Researcher: The target is Plasmid stabilization protein: MLKYFLHPAAEKELSRIPLKEQGRIIEKLQELCRFSHPLQHQKVIKLGGKEYEEFRLRVGDYRIKFIFRKPSFIFITHVQHRQVGY

The starting nanobody, numbered sequentially, is: QVQLQESGGGLVQAGGSLRLSCAASGRTFSIGTMGWFRQAPGKEREFVAAIRAVGGRTKYVDSVKGRFTISRDNSKNTVYLEMNSLKPEDTAVYYCGASRNPLKLSSRPEAYDYWGQGTQVTVSS

This is the structural model for those sequences.
């Protein structure tokens, strides 16, 4: 099972989102943590070009970026609204 | 809609221990911070402890620090209150509350959106 923690900056980003969406994001993070590896979740993709393993989870219009520290630690670095038209 | 059900209350001698449970059901995805309050006869409902959904941060009223421990199991949507070194002044009906805010710890009853029916804790001398 995975365990997640939020960087203070990501926690602040999450707090600015409507409460309903905050709850939805937290529920999906808990769902992700029932797996043994982030890529077992259909809404997770691996981000490329970095020395450490960075991933992104999609929850509706939000994108949650995180670092995976083996064997079980997920460190949430960003909670951001999808950018449409960029 | 969220329903909260407390359990684990009872009669115990001073110095003893009890473990309270509060199970949430219904629309549990909307549950954030969970807390315990207590109310003795003729008194206002008093904050005891709270734990938020994120990061496991907790808050306690000073009178229970070091004696009570709040914890939660998000996979079961359940919060626990482990009560040790119980005193007669801990005698009260204990209520479980839940807030939709997953990030704020609050000691104010007004911050909680859902409430259980309560479980009686009686500590005899």
């Amino acid at each position: 099972m995975l365990k997640y923690f939020l960087h203070p900056a990501a926690e602040k980003e999450l707090s600015r989102i409507p409460l309903k969406e905050q709850g939805r994001i937290i529920e999906k993070l808990q769902e992700l943590c029932r797996f043994s590896h982030p890529l077992q979740h259909q809404k997770v993709i691996k981000l490329g070009g970095k020395e450490y393993e960075e991933f992104r989870l999609r929850v509706g219009d939000y994108r949650i970026k995180f670092i995976f520290r083996k064997p079980s630690f997920i460190f949430i670095t960003h909670v951001q609204h999808r950018q449409v038209g960029y | 809609q969220v329903q909260l059900q407390e359990s684990g209350g009872g009669l115990v001698q001073a110095g003893g221990s009890l473990r309270l449970s509060c199970a949430a059901s219904g629309r549990t995805f909307s549950i954030g911070t969970m807390g315990w309050f207590r109310q003795a006869p003729g008194k206002e409902r008093e904050f005891v402890a709270a734990i938020r959904a994120v990061g496991g941060r907790t808050k306690y009223v000073d009178s229970v620090k070091g004696r009570f421990t709040i914890s939660r199991d998000n996979s079961k949507n359940t919060v626990y209150l482990e009560m040790n070194s119980l005193k007669p002044e801990d005698t009260a009906v204990y209520y479980c509350g839940a807030s939709r805010n997953p990030l704020k710890l609050s000691s104010r009853p007004e911050a909680y959106d859902y409430w259980g029916q309560g479980t009686q804790v009686t500590v005899s001398s």

Modeller: None of these binders has been made or tested, so every structure and binding effect is a prediction.

Researcher: What does the first step, I31T+A53P, do to the binder?

Modeller: Predicted affinity is much higher, making this the best design so far. The start has no reliable docked position. Now T31 in CDR1 rests against target helix residues G23, I26 and E27, while P53 in CDR2 grazes target Y4 and Q30. Threonine is smaller and more polar than isoleucine, and proline may stiffen its loop, but their effects can't be separated here.

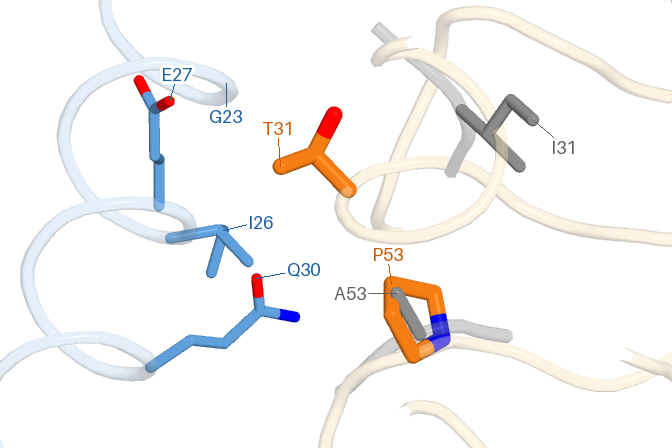
I31T+A53P near target G23, I26, E27 and Q30, with the old binder overlaid on the new pose, old side chains gray, new ones orange and target residues blue. Only one of the repeated predictions is pictured each time, with dashes for its possible hydrogen bonds; only those that persist from model to model count as bonds in the text.

Researcher: And P102Y, in CDR3?

Modeller: Computed binding goes down, so proline stays. Tyrosine keeps proline's contacts with target Q22 and I26 and adds G23. However, binder T31 loses G23 and I26, and binder S30 loses its backbone hydrogen bond to target Q30. The large ring probably crowds CDR1 off the helix.

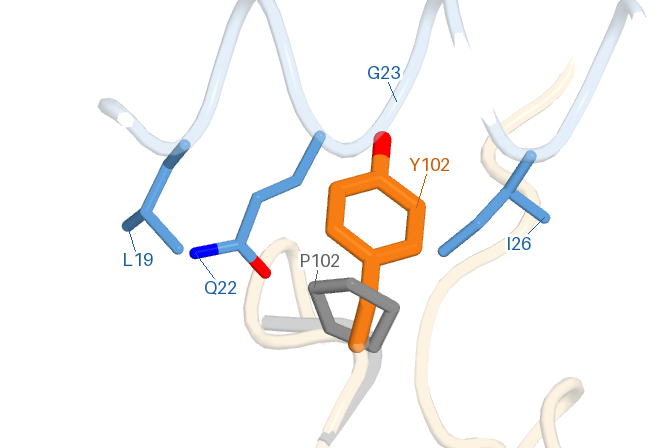
P102Y beside target L19, Q22, G23 and I26.

Researcher: How about F29S+G55N?

Modeller: The pair is predicted to stabilize the complex and is carried forward. Position 29 has no lasting target contact with either residue. In CDR2, G55 had none either, but N55 lies against target strand residues F5 and L6 and hydrogen-bonds to the L6 backbone and to E11. Binder T31 gives up G23. The amide, able to donate and accept hydrogen bonds, is a plausible source of the gain, though F29S may contribute.

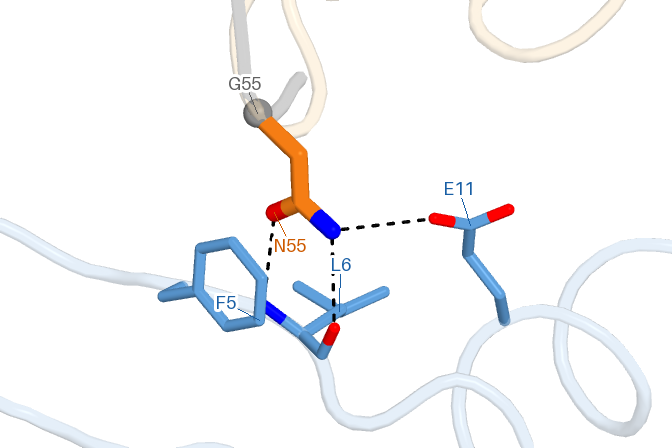
G55N with target F5, L6 and E11.

Researcher: What happens with S30G+T31I?

Modeller: Computed binding drops sharply, and the binder no longer docks convincingly. Glycine removes the hydroxyl of binder S30, which hydrogen-bonded to target Q30 through both side chain and backbone. Isoleucine puts a larger, nonpolar group where T31 met target I26 and E27. Either could be responsible, and neither is kept.

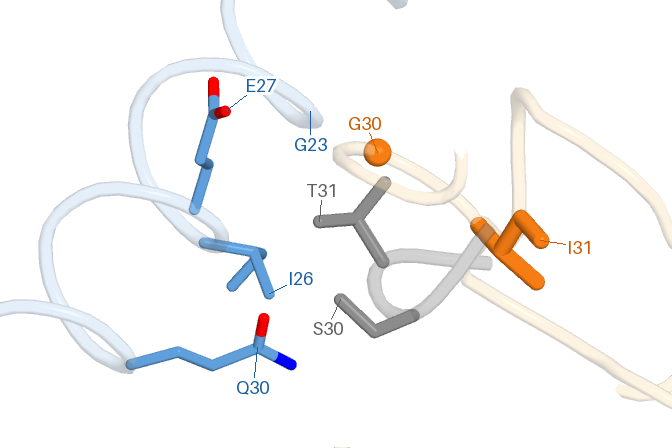
S30G+T31I overlaid on the earlier pose, near target G23, I26, E27 and Q30.

Researcher: Next is S30Q+P102G.

Modeller: That is predicted to destabilize the complex greatly, leaving the pose uncertain, so it is dropped. Glutamine may be too long to reproduce serine's hydrogen bonds to target Q30. Glycine removes the proline ring that sat against target Q22 and I26, and probably loosens CDR3.

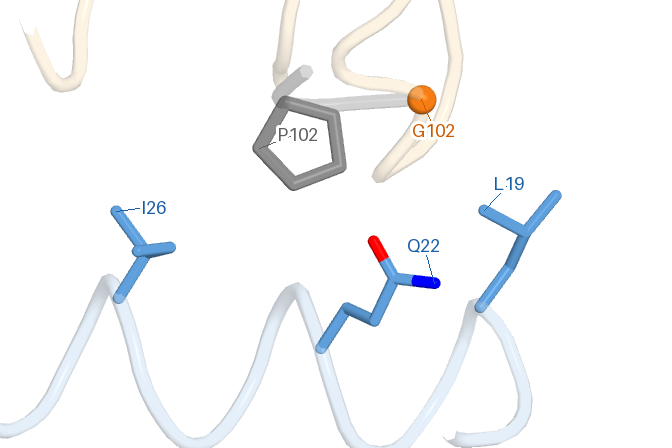
P102G overlaid on the earlier pose, with target L19, Q22 and I26.

Researcher: What about N55A+P102S?

Modeller: Predicted affinity is far lower, with no dependable pose, and both are discarded. Alanine cannot make asparagine's side-chain hydrogen bonds at the target strand, and serine lacks proline's rigidity and nonpolar surface for target Q22 and I26. Two contact sites change together, so the blame can't be assigned.

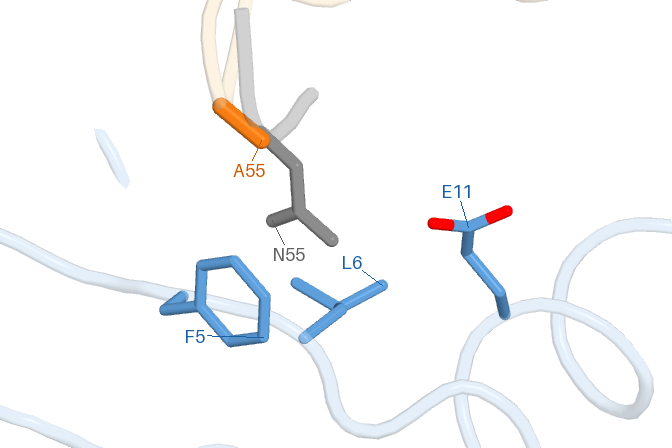
N55A overlaid on the earlier pose, with target F5, L6 and E11.

Researcher: And N101M alone?

Modeller: Computed binding falls steeply and the pose becomes unreliable, so asparagine remains. N101 in CDR3 lies against target L19. Methionine might seem a natural partner for leucine, but its longer side chain may not fit, or the loop may need a polar group here.

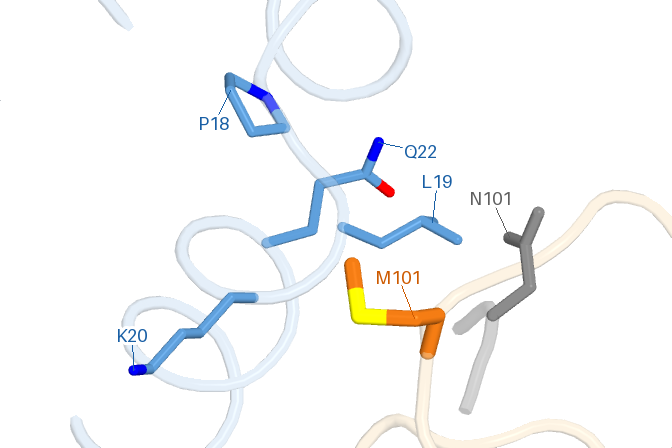
N101M overlaid on the earlier pose, near target P18, L19, K20 and Q22.

Researcher: How does T31V fare?

Modeller: It is predicted to strongly destabilize the complex, and is set aside. No clear pose remains, although valine is nearly threonine's shape, with a methyl replacing the hydroxyl. That suggests the hydroxyl matters. T31's contacts with target I26 and E27 include no hydrogen bond, so they don't explain why.

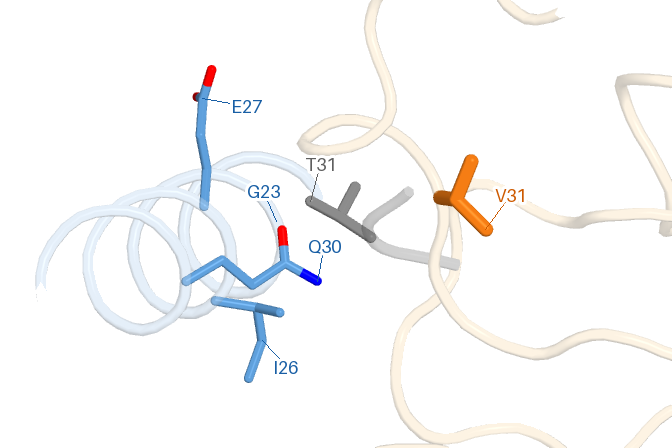
T31V beside target G23, I26, E27 and Q30.

Researcher: What does N101D do?

Modeller: Predicted affinity is much lower, docking is uncertain, and the mutation is dropped. Aspartate keeps asparagine's size but places a negative charge beside nonpolar target L19 and removes a hydrogen-bond donor. Together with methionine, it suggests this position prefers something compact and uncharged.

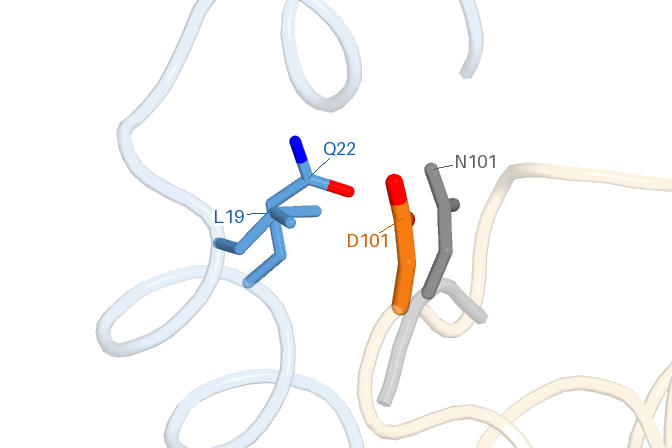
N101D overlaid on the earlier pose, with target L19 and Q22.

Researcher: And L103H, further along CDR3?

Modeller: Computed binding goes down heavily, with no settled pose, so leucine stays. L103 nestles against target helix residues E11, L14 and S15. Histidine's flat, polar ring is probably a poor substitute for a branched hydrocarbon next to L14, even with polar partners nearby.

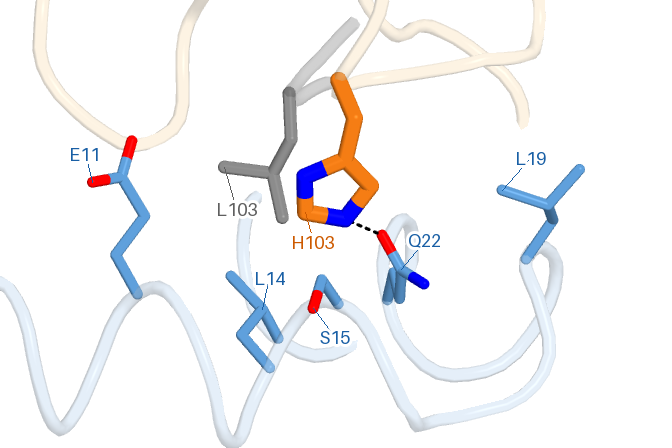
L103H among target E11, L14, S15, L19 and Q22.

Researcher: How about T31S+R52K?

Modeller: A large destabilization is predicted, the pose is in doubt, and neither is kept. Serine retains the hydroxyl but loses a methyl that may help cover target I26. In CDR2, R52 formed a salt bridge with target E11; lysine keeps the charge but has less reach and fewer hydrogen-bond donors. At least one of these conservative mutations is costly.

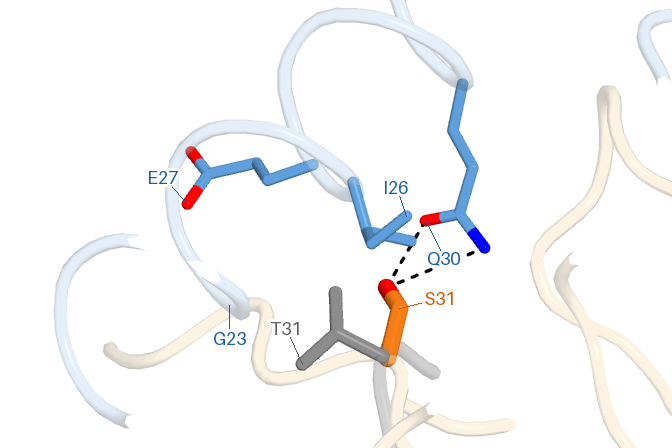
T31S near target G23, I26, E27 and Q30.

Researcher: What comes of S30D+P53V?

Modeller: Predicted affinity is far lower, without a trustworthy pose, so the best design so far stands. Aspartate replaces the hydroxyl bonded to target Q30 with a charge, possibly unwelcome near target E27. P53 only brushed target Y4 and Q30, so any cost of valine may come from altered loop shape.

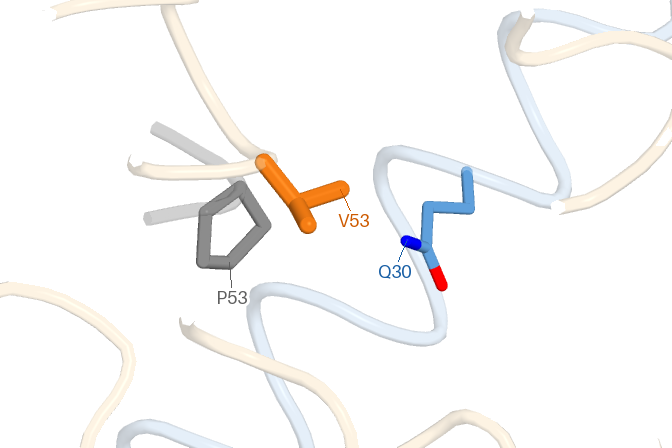
P53V near target Q30.

Researcher: And T31S+N55D?

Modeller: Computed binding plunges and no convincing pose remains, so this pair is dropped. Aspartate's side chain cannot donate the hydrogen bonds that asparagine's can, and it may repel target E11. Serine again trims the surface facing target I26 and E27, but without T31S alone its share is unknown.

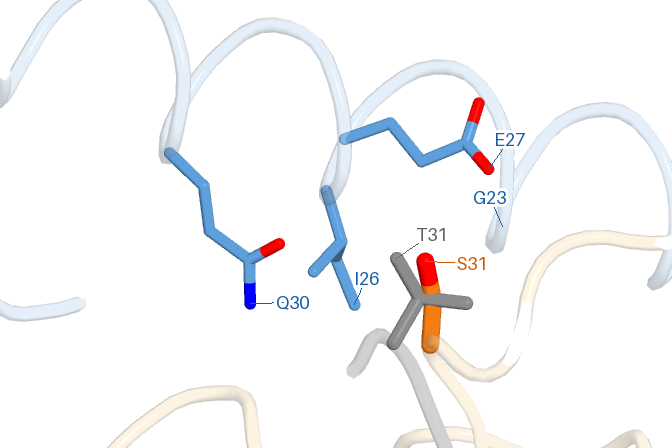
T31S beside target G23, I26, E27 and Q30.

Researcher: What about G56D+N101S?

Modeller: Predicted affinity is higher, giving a new best design so far. Position 56 in CDR2 makes no persistent target contact before or after, and S101 only skims target L19, where asparagine pressed against it. These contacts don't explain the gain or assign it to either mutation. Serine does fit the inferred preference for a compact, neutral residue at 101.

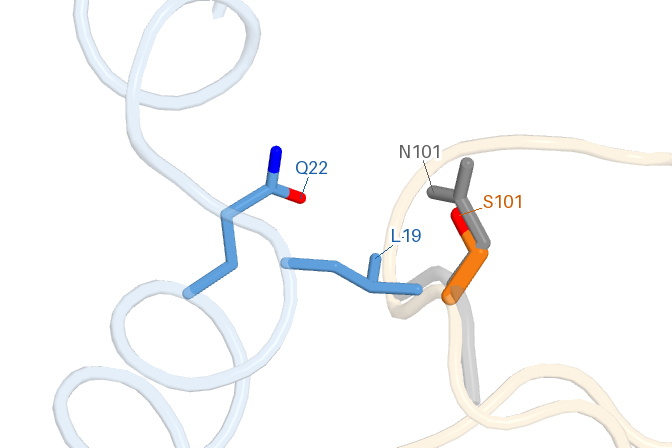
N101S with target L19 and Q22.

Researcher: How does T31G+N55G turn out?

Modeller: Computed binding goes down a long way, and both are rejected. G31 only grazes target G23, I26 and E27, where threonine sat snugly against the last two. G55 loses asparagine's contacts with target F5 and L6, including the hydrogen bond to the L6 backbone. The binder's hold on helix and strand appears to loosen at once.

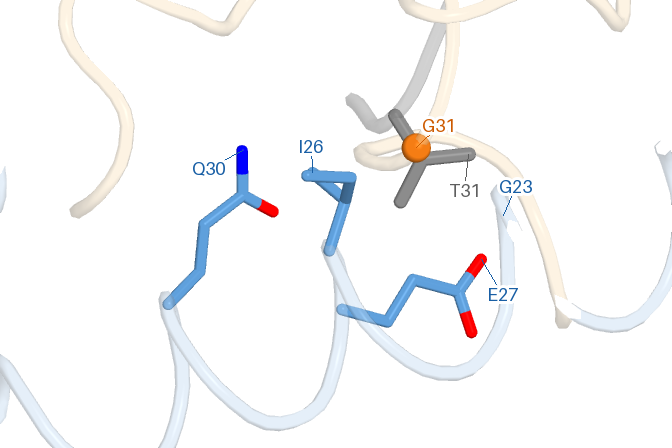
T31G near target G23, I26, E27 and Q30.

Researcher: And R57G, in CDR2?

Modeller: It is predicted to stabilize the complex and joins the best design so far. R57 formed a salt bridge with target E11, while glycine makes no lasting contact, so the local contacts don't account for the gain. Binder R52 also pairs with E11, perhaps making a second arginine redundant, and glycine may let the loop settle closer to the strand. In this design, binder D56 forms a salt bridge with target K3, and P53 makes a backbone hydrogen bond to target Y4.

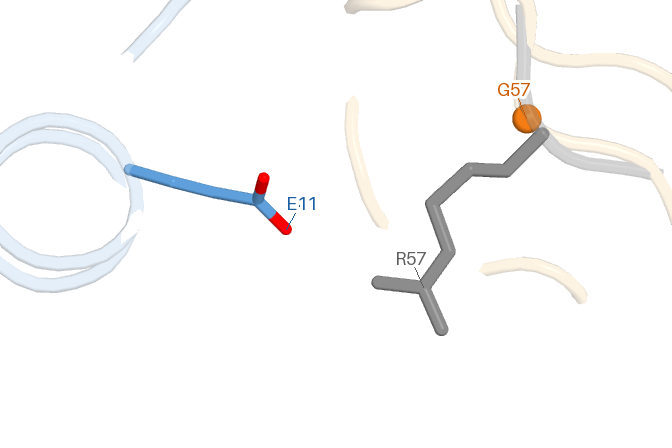
R57G beside target E11.

Researcher: What does T31Q+S101L do?

Modeller: Predicted affinity is much lower, the pose is unresolved, and neither is kept. Glutamine may be too long for threonine's place against target I26 and E27. Leucine brings nonpolar bulk where serine just reached target L19, recalling methionine there, though either mutation could cause the loss.

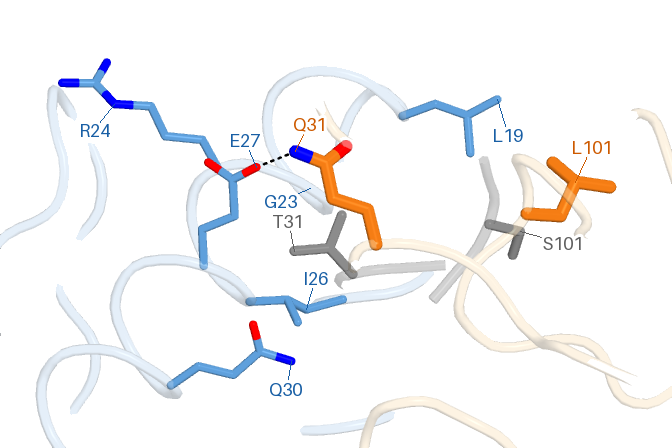
T31Q+S101L near target L19, G23, R24, I26, E27 and Q30.

Researcher: Which design is best overall?

Modeller: The one carrying F29S+I31T+A53P+G55N+G56D+R57G+N101S. Its predicted affinity is far higher than the start's, and its modelled interface is confident.

Its sequence is: QVQLQESGGGLVQAGGSLRLSCAASGRTSSTGTMGWFRQAPGKEREFVAAIRPVNDGTKYVDSVKGRFTISRDNSKNTVYLEMNSLKPEDTAVYYCGASRSPLKLSSRPEAYDYWGQGTQVTVSS

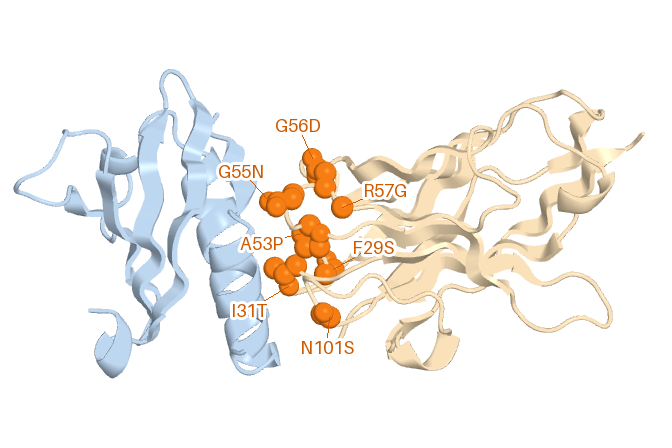
The whole final complex, with the target pale blue, the binder pale orange and side chains that differ from the start as orange spheres.

Researcher: So what does this target want from a binder?

Modeller: The predictions favor compact side chains along the target helix running through Q22 to Q30. Binder S30 offers a small hydrogen-bonding group to target Q30, T31 a branched, hydroxyl-bearing side chain to I26 and E27, and P102 a rigid ring to Q22 and I26. Binder L103 supplies hydrocarbon against target E11, L14 and S15.

At the target strand, they favor a CDR2 that combines hydrogen bonds with nonpolar contact. Binder P53 bonds through the backbone to target Y4 and touches I26, V54 covers L6 and I26, and N55's neutral amide lies on F5 and L6, bonding to the L6 backbone. Binder R52 and D56 supply opposite charges for target E11 and K3. V54 is never varied, and positions 30, 52, 53, 55 and 56 change only in pairs, so their individual requirements are less certain.

The predictions argue against valine at binder position 31, a long or negatively charged side chain at 101, a bulky aromatic at 102 and a polar ring at 103. They also prefer glycine to arginine at 57, so an extra salt bridge need not improve computed binding.